Target, a DUF302 domain-containing protein from Verrucomicrobiota: MNNQQTSPNPDSPVFSRTTSTPADATAARLMEVAKENGFGTLHSYDLKQILTSKGFPQTKACHVLEVCNPAQASKVLAADYGMNIMLPCRISVYEDDGKTVIAMARPASLIGLFAPKAELQAVAREVESTMVKIIEDTAGGS

Starting binder, a nanobody (VHH): QVQLQESGGGLVQAGGSLRLSCAASGNTSIINTLGWYRQAPGKEREFVAAITRDLRPTYADSVKGRFTISRDNAKNTVYLQMNSLKPEDTAVYYCASIWGTYWGQGTQVTVSS

Numbering runs sequentially along each chain, not by an antibody scheme. The site is largely helical, spanning target Ala71, Gln72, Lys75 and the stretch from Ala118 onward. Binder Asn32 and Thr33 in CDR1 meet target Glu126, while CDR2 lies against target Arg125. CDR3 reaches target Gln72 and Lys75, and framework residues Tyr37 and Phe47 touch target Glu119.

All structures and outcomes here are computed, and none is confirmed by experiment. Each mutant is made from the parent sequence, the best binder so far, and compared with it. Mutations are discarded unless stated otherwise.

## Mutant 1

Problem: What does N32S+R56Y+P57Y, spanning CDR1 and CDR2, do to binding?

Solution: It is predicted to weaken binding greatly. In the parent, binder Asn32 touches target Glu126, Arg56 forms a salt bridge with target Glu128, and the Pro57 backbone hydrogen-bonds to target Arg125. Losing proline may loosen CDR2, but the mutant has no reliable placement to inspect.

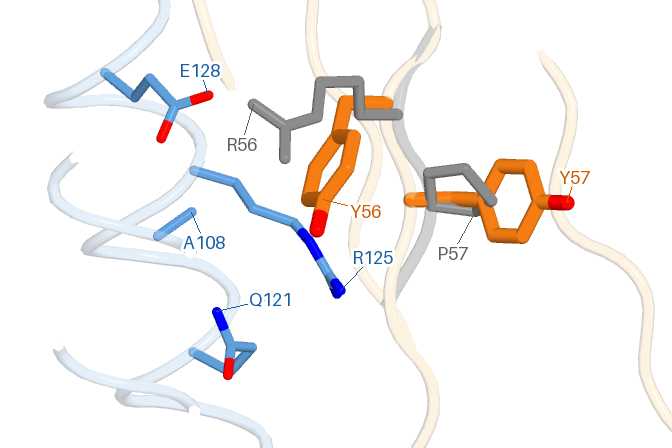
R56Y+P57Y overlaid on the parent pose near target Arg125 and Glu128, with old side chains gray, new ones orange and target residues blue. Here and below, any dashes link polar atoms that lie close in one sampled model; the discussion ignores those that don't recur across predictions.

## Mutant 2

Problem: How does N32K+T33Y+T58W fare, with three larger side chains?

Solution: Affinity is expected to fall sharply, and no dependable pose emerges. The parent's Thr33 hydrogen-bonds to target Glu126 through backbone and side chain. Its Thr58 nestles against target Ala118, Gln121 and Ala122 and hydrogen-bonds to target Arg125. Large rings may crowd these spots, though no mutation is tested alone.

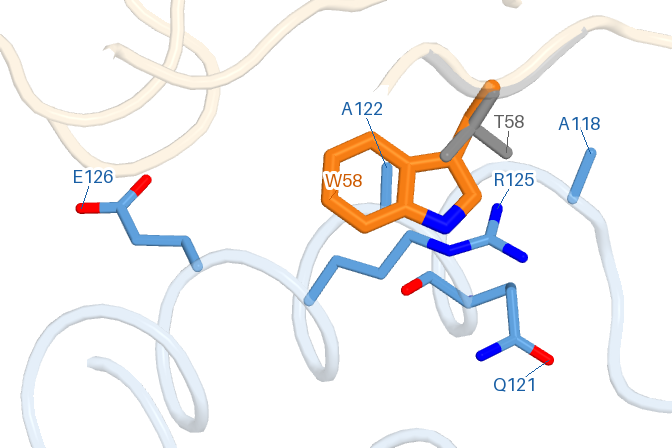
T58W overlaid on the parent pose beside target Ala118, Gln121, Ala122 and Arg125.

## Mutant 3

Problem: What follows from N32Y+R56K+Y59N, which keeps a positive charge at 56?

Solution: The modelled interface deteriorates. Binder Tyr32 still touches target Glu126 and adds a hydrogen bond to target Ser129. Lys56, however, loses the salt bridge and only grazes target Arg125. Binder position 59 merely brushes target Ala118, before and after. These contacts do not single out a cause.

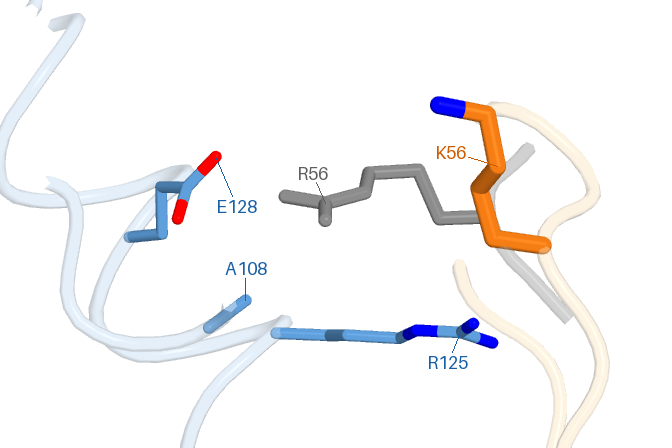
R56K with target Ala108, Arg125 and Glu128.

## Mutant 4

Problem: What happens when T58L+I98N+W99M alters CDR2 and CDR3 together?

Solution: This is predicted to diminish binding. Binder Leu58 lacks the hydroxyl of threonine and loses the hydrogen bond to target Arg125. The backbone bond to target Lys75 passes from binder position 98 to Met99, while Asn98 bonds to target Gln72. Binder Asn32 gains contact with target Ser129, but the Arg56 salt bridge, Pro57 backbone bond and Tyr37 packing disappear, suggesting that the whole binder shifts.

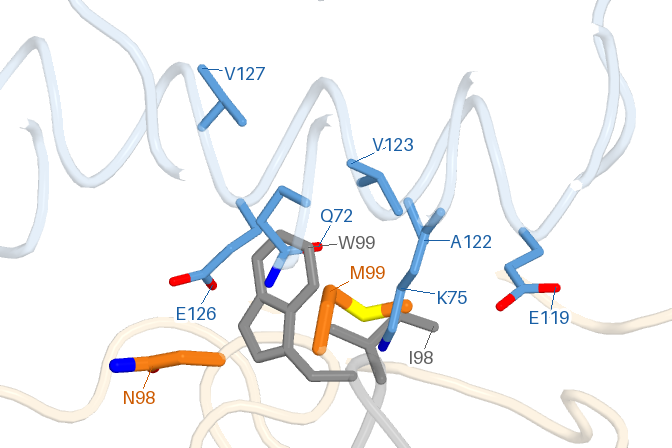
I98N+W99M among target Gln72, Lys75, Ala122, Val123 and Glu126.

## Mutant 5

Problem: What is the effect of R56Q, which removes a CDR2 charge?

Solution: Predicted binding is essentially unchanged, and the parent sequence stays. Binder Arg56 pairs with target Glu128 but also lies against the positive target Arg125. Gln56 only skims Arg125. Attraction and repulsion may roughly cancel, leaving the salt bridge with little net value.

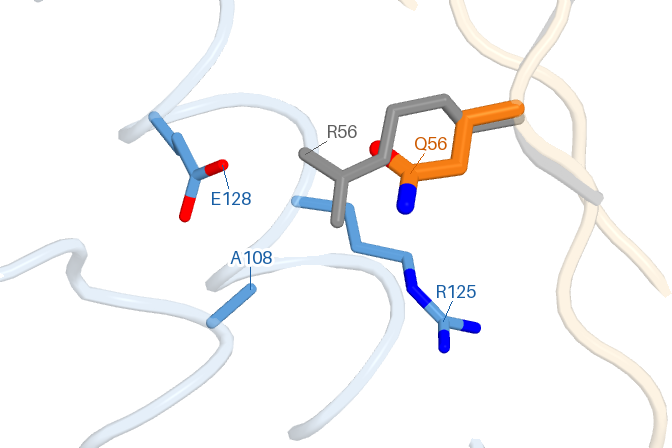
R56Q with target Ala108, Arg125 and Glu128.

## Mutant 6

Problem: How does the interface respond to D54S+R56L+W99E?

Solution: It deteriorates severely in the model, leaving no trustworthy pose. The parent's Trp99 lies against target Ala71, Gln72, Val123 and Glu126, and hydrogen-bonds to the last. Glutamate there could be repelled by Glu126, but the accompanying CDR2 mutations may matter as much.

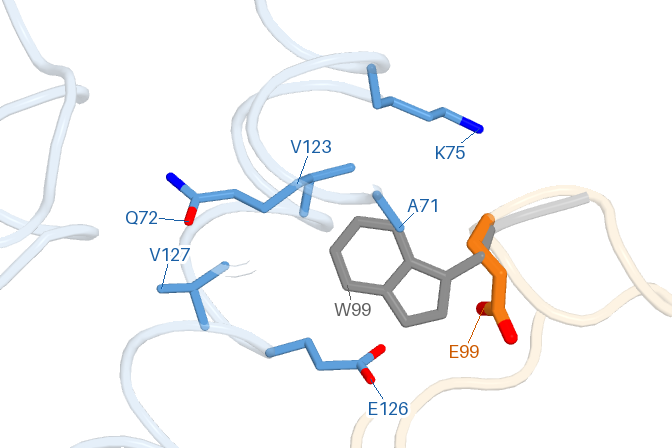
W99E overlaid on the parent pose near target Gln72, Val123 and Glu126.

## Mutant 7

Problem: What does N32H+D54I+R56Y do, with CDR3 left alone?

Solution: It is expected to reduce affinity substantially. Binder Asp54, which only brushes target Ser129, becomes hydrophobic, while the binder residues facing target Glu126 and Arg125 become rings. With the mutant's position uncertain, contacts cannot explain the loss.

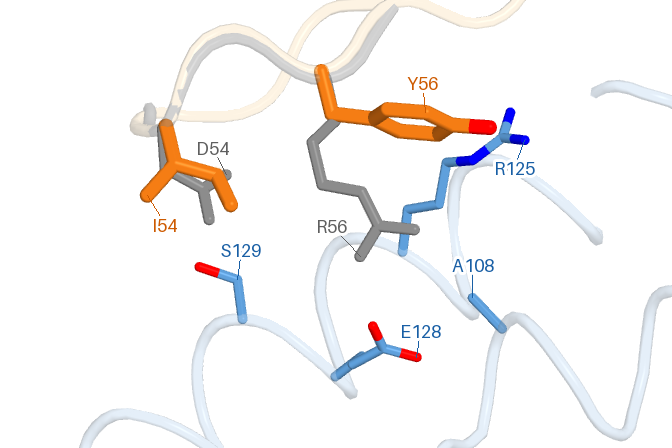
D54I+R56Y overlaid on the parent pose near target Arg125, Glu128 and Ser129.

## Mutant 8

Problem: Where does N32R+R56Y+W99N, with a mutation in each CDR, leave binding?

Solution: Binding is predicted to weaken. Binder Arg32 trades contact with target Glu126 for a hydrogen bond to target Ser129. Tyr56 gives up the salt bridge but rests on and hydrogen-bonds to target Arg125, so a ring can fit here. Asn99 keeps only target Ala71 and Gln72, although binder Ile98 now reaches target Glu126. Lost cover over target Val123 may contribute.

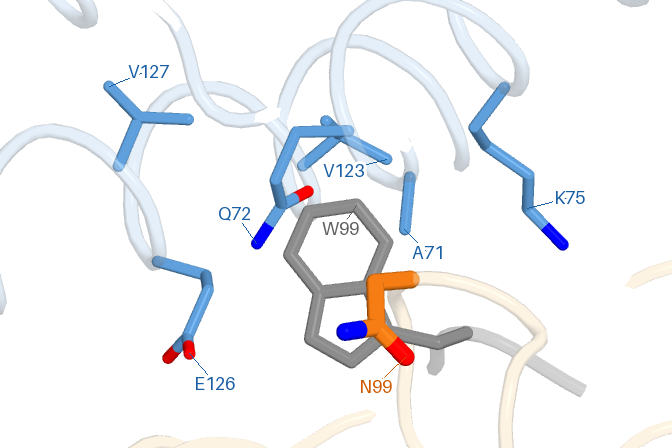
W99N with target Ala71, Gln72, Val123 and Glu126.

## Mutant 9

Problem: What comes of N32A+R56Y+T58W, which puts two aromatics in CDR2?

Solution: A steep drop in affinity is expected, with no settled pose. Since binder Tyr56 is accommodated in mutant 8, suspicion falls more on Trp58, which may be too large beside target Ala118 and Ala122. Trimming binder Asn32 could also contribute.

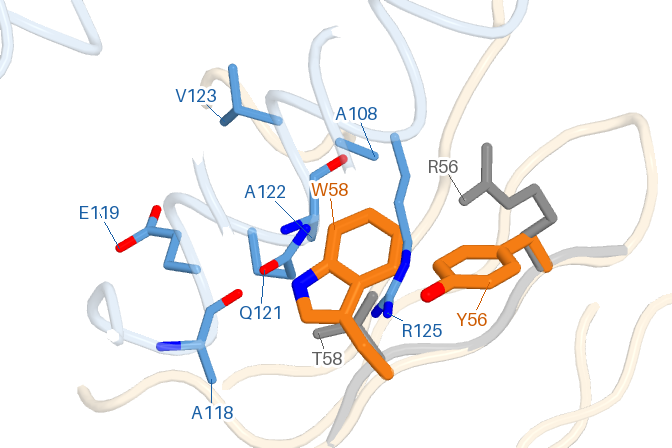
R56Y+T58W overlaid on the parent pose near target Ala118, Ala122 and Arg125.

## Mutant 10

Problem: What does D54G do on its own in CDR2?

Solution: It is predicted to diminish binding drastically, and the binder can no longer be placed with confidence. The slight contact of binder Asp54 with target Ser129 does not account for this. Aspartate may support the loop's shape or complement the local charge. Its replacement could therefore also contribute in mutants 6 and 7.

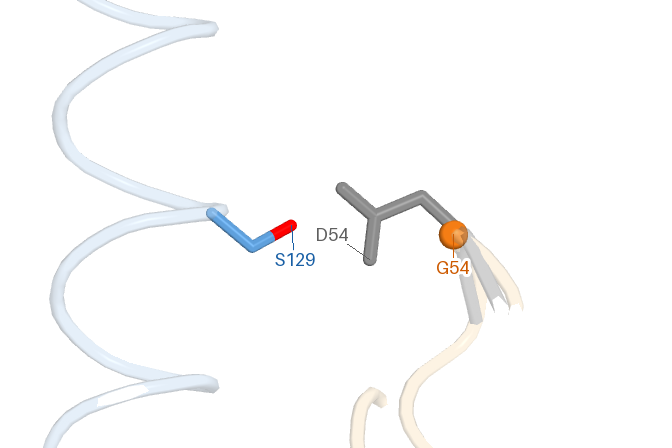
D54G overlaid on the parent pose beside target Ser129.

## Mutant 11

Problem: How does T33H+D54Y+W99Q compare with the parent?

Solution: The modelled interface deteriorates badly, with no credible pose. Binder Thr33 and Trp99, both hydrogen-bond partners of target Glu126, are replaced along with Asp54. Histidine and glutamine can donate hydrogen bonds, but their geometry differs, and the effects cannot be separated.

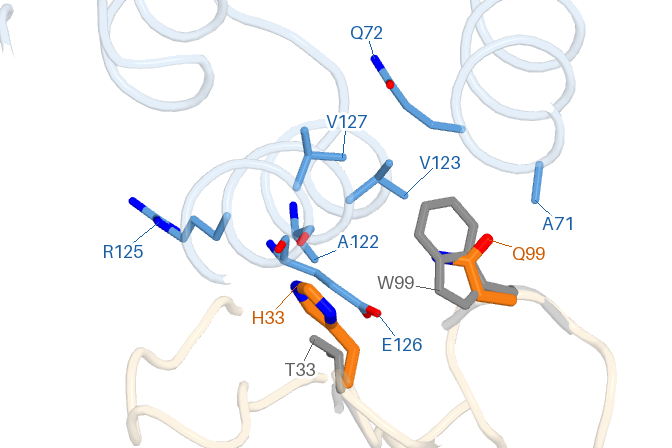
T33H+W99Q overlaid on the parent pose near target Gln72, Val123 and Glu126.

## Mutant 12

Problem: What is the result of T33V+D54Y+T58Y, which replaces two threonines and an aspartate?

Solution: Binding is predicted to weaken markedly, and the pose is unresolved. Valine resembles binder Thr33 in shape but has no hydroxyl for target Glu126. Binder Tyr58 adds bulk against the target helix, and Asp54 is gone. Any of these could be responsible.

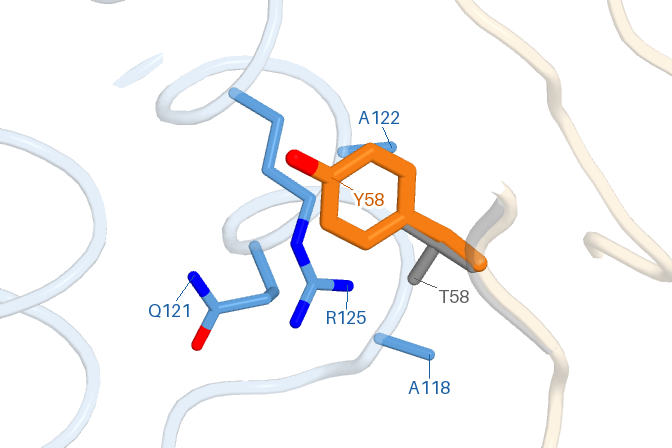
T58Y overlaid on the parent pose beside target Ala118, Gln121, Ala122 and Arg125.

## Mutant 13

Problem: What do the hydrophobic replacements T33I+L34M+W99I bring?

Solution: They are expected to reduce affinity heavily, and no clear pose remains. Neither binder isoleucine can offer a side-chain hydrogen bond to target Glu126, which may leave its charge poorly satisfied. Binder Leu34 has no steady target contact in the parent, so methionine there would probably act indirectly.

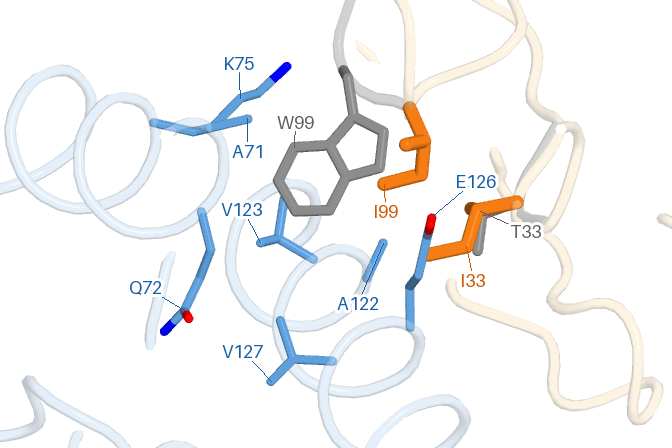
T33I+W99I overlaid on the parent pose near target Ala122, Val123 and Glu126.

## Mutant 14

Problem: What do the hydrophobic replacements T28V+I98L+W99L bring?

Solution: They are predicted to strengthen binding, and this mutant becomes the parent sequence. Binder Leu98 keeps the backbone bond to target Lys75 and extends its packing from target Ala122 to Val123. Leu99 loses target Ala71 and the hydrogen bond to target Glu126, but rests against target Gln72, Lys75, Val123 and Glu126.

The leucines may fit this partly nonpolar patch better, while binder Thr33 remains available to Glu126. Binder position 28 makes no steady contact before or after, yet credit belongs to the set as a whole.

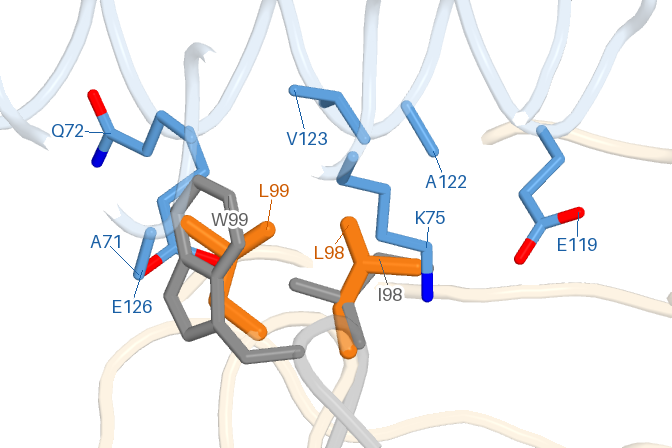
I98L+W99L among target Gln72, Lys75, Ala122, Val123 and Glu126.

## Mutant 15

Problem: How does R56W in CDR2 change the new parent?

Solution: It is expected to enhance affinity and is carried forward. The salt bridge goes, but so does the like-charge encounter with target Arg125. Binder Trp56 spreads across target Ala108, Arg125 and Glu128, and binder Asn32 gains a hydrogen bond to target Thr130. Since glutamine removes the charge without a gain in the earlier parent, the ring's broad packing is the likelier benefit.

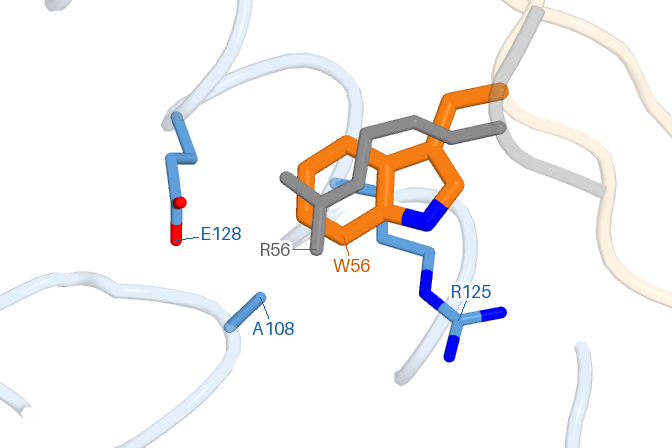
R56W with target Ala108, Arg125 and Glu128.

## Mutant 16

Problem: What does W56T do at the same position?

Solution: It is predicted to diminish binding greatly, so Trp56 stays. Binder Thr56 touches target Arg125 but reaches neither target Ala108 nor Glu128, and the bond from binder Asn32 to target Thr130 disappears. A short side chain apparently cannot span this surface.

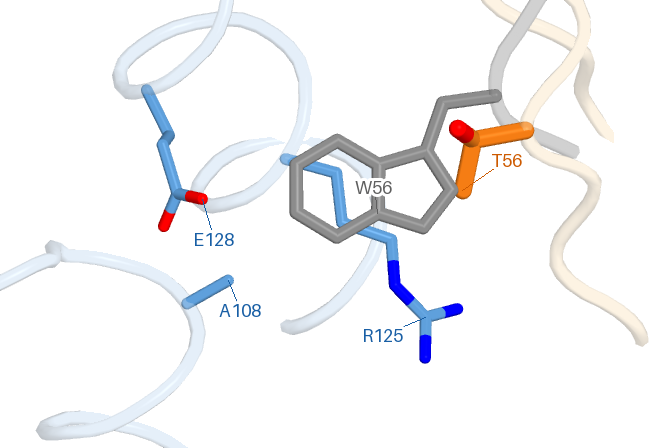
W56T with target Ala108, Arg125 and Glu128.

## What the predictions favor

The best design is mutant 15, carrying T28V+R56W+I98L+W99L: QVQLQESGGGLVQAGGSLRLSCAASGNVSIINTLGWYRQAPGKEREFVAAITRDLWPTYADSVKGRFTISRDNAKNTVYLQMNSLKPEDTAVYYCASLLGTYWGQGTQVTVSS

Its predicted binding is far better than the starting binder's, although the modelled interface is only moderately confident.

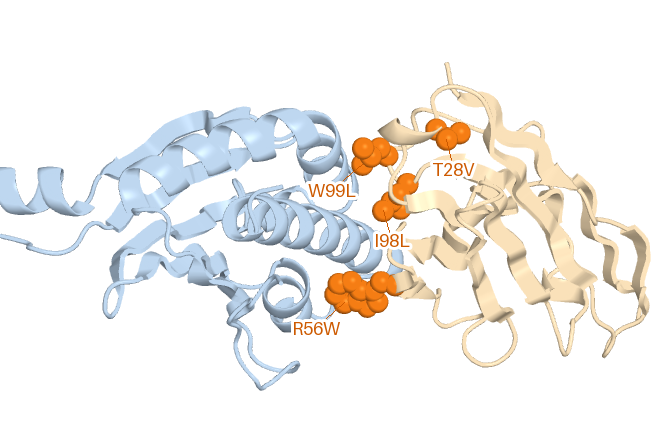
The final complex, with the target pale blue, the binder pale orange and the side chains that differ from the start as orange spheres.

The predictions favor a broad, uncharged ring at binder position 56, with tryptophan covering target Ala108, Arg125 and Glu128. In CDR3 they favor paired leucines, tested only together with Val28. In the final model, Leu98 covers target Ala122 and Val123 and bonds to target Lys75 through its backbone, while Leu99 rests on target Gln72 and Lys75.

Around these, they favor keeping the compact polar residues: binder Thr33 for target Glu126, Thr58 for target Arg125, Asn32 for target Thr130, and Asp54, which ends up hydrogen-bonded to target Ser129. Binder Pro57 keeps its backbone bond to target Arg125. Framework Tyr37 and Phe47, never mutated, hold the region around target Glu119.

The clearest things to avoid are glycine at binder position 54 and threonine at 56, each predicted to be very costly alone. Bulk at 58, loss of the hydroxyl at 33, and asparagine, glutamine or glutamate at 99 also accompany weaker predicted binding, though only in combination with other mutations.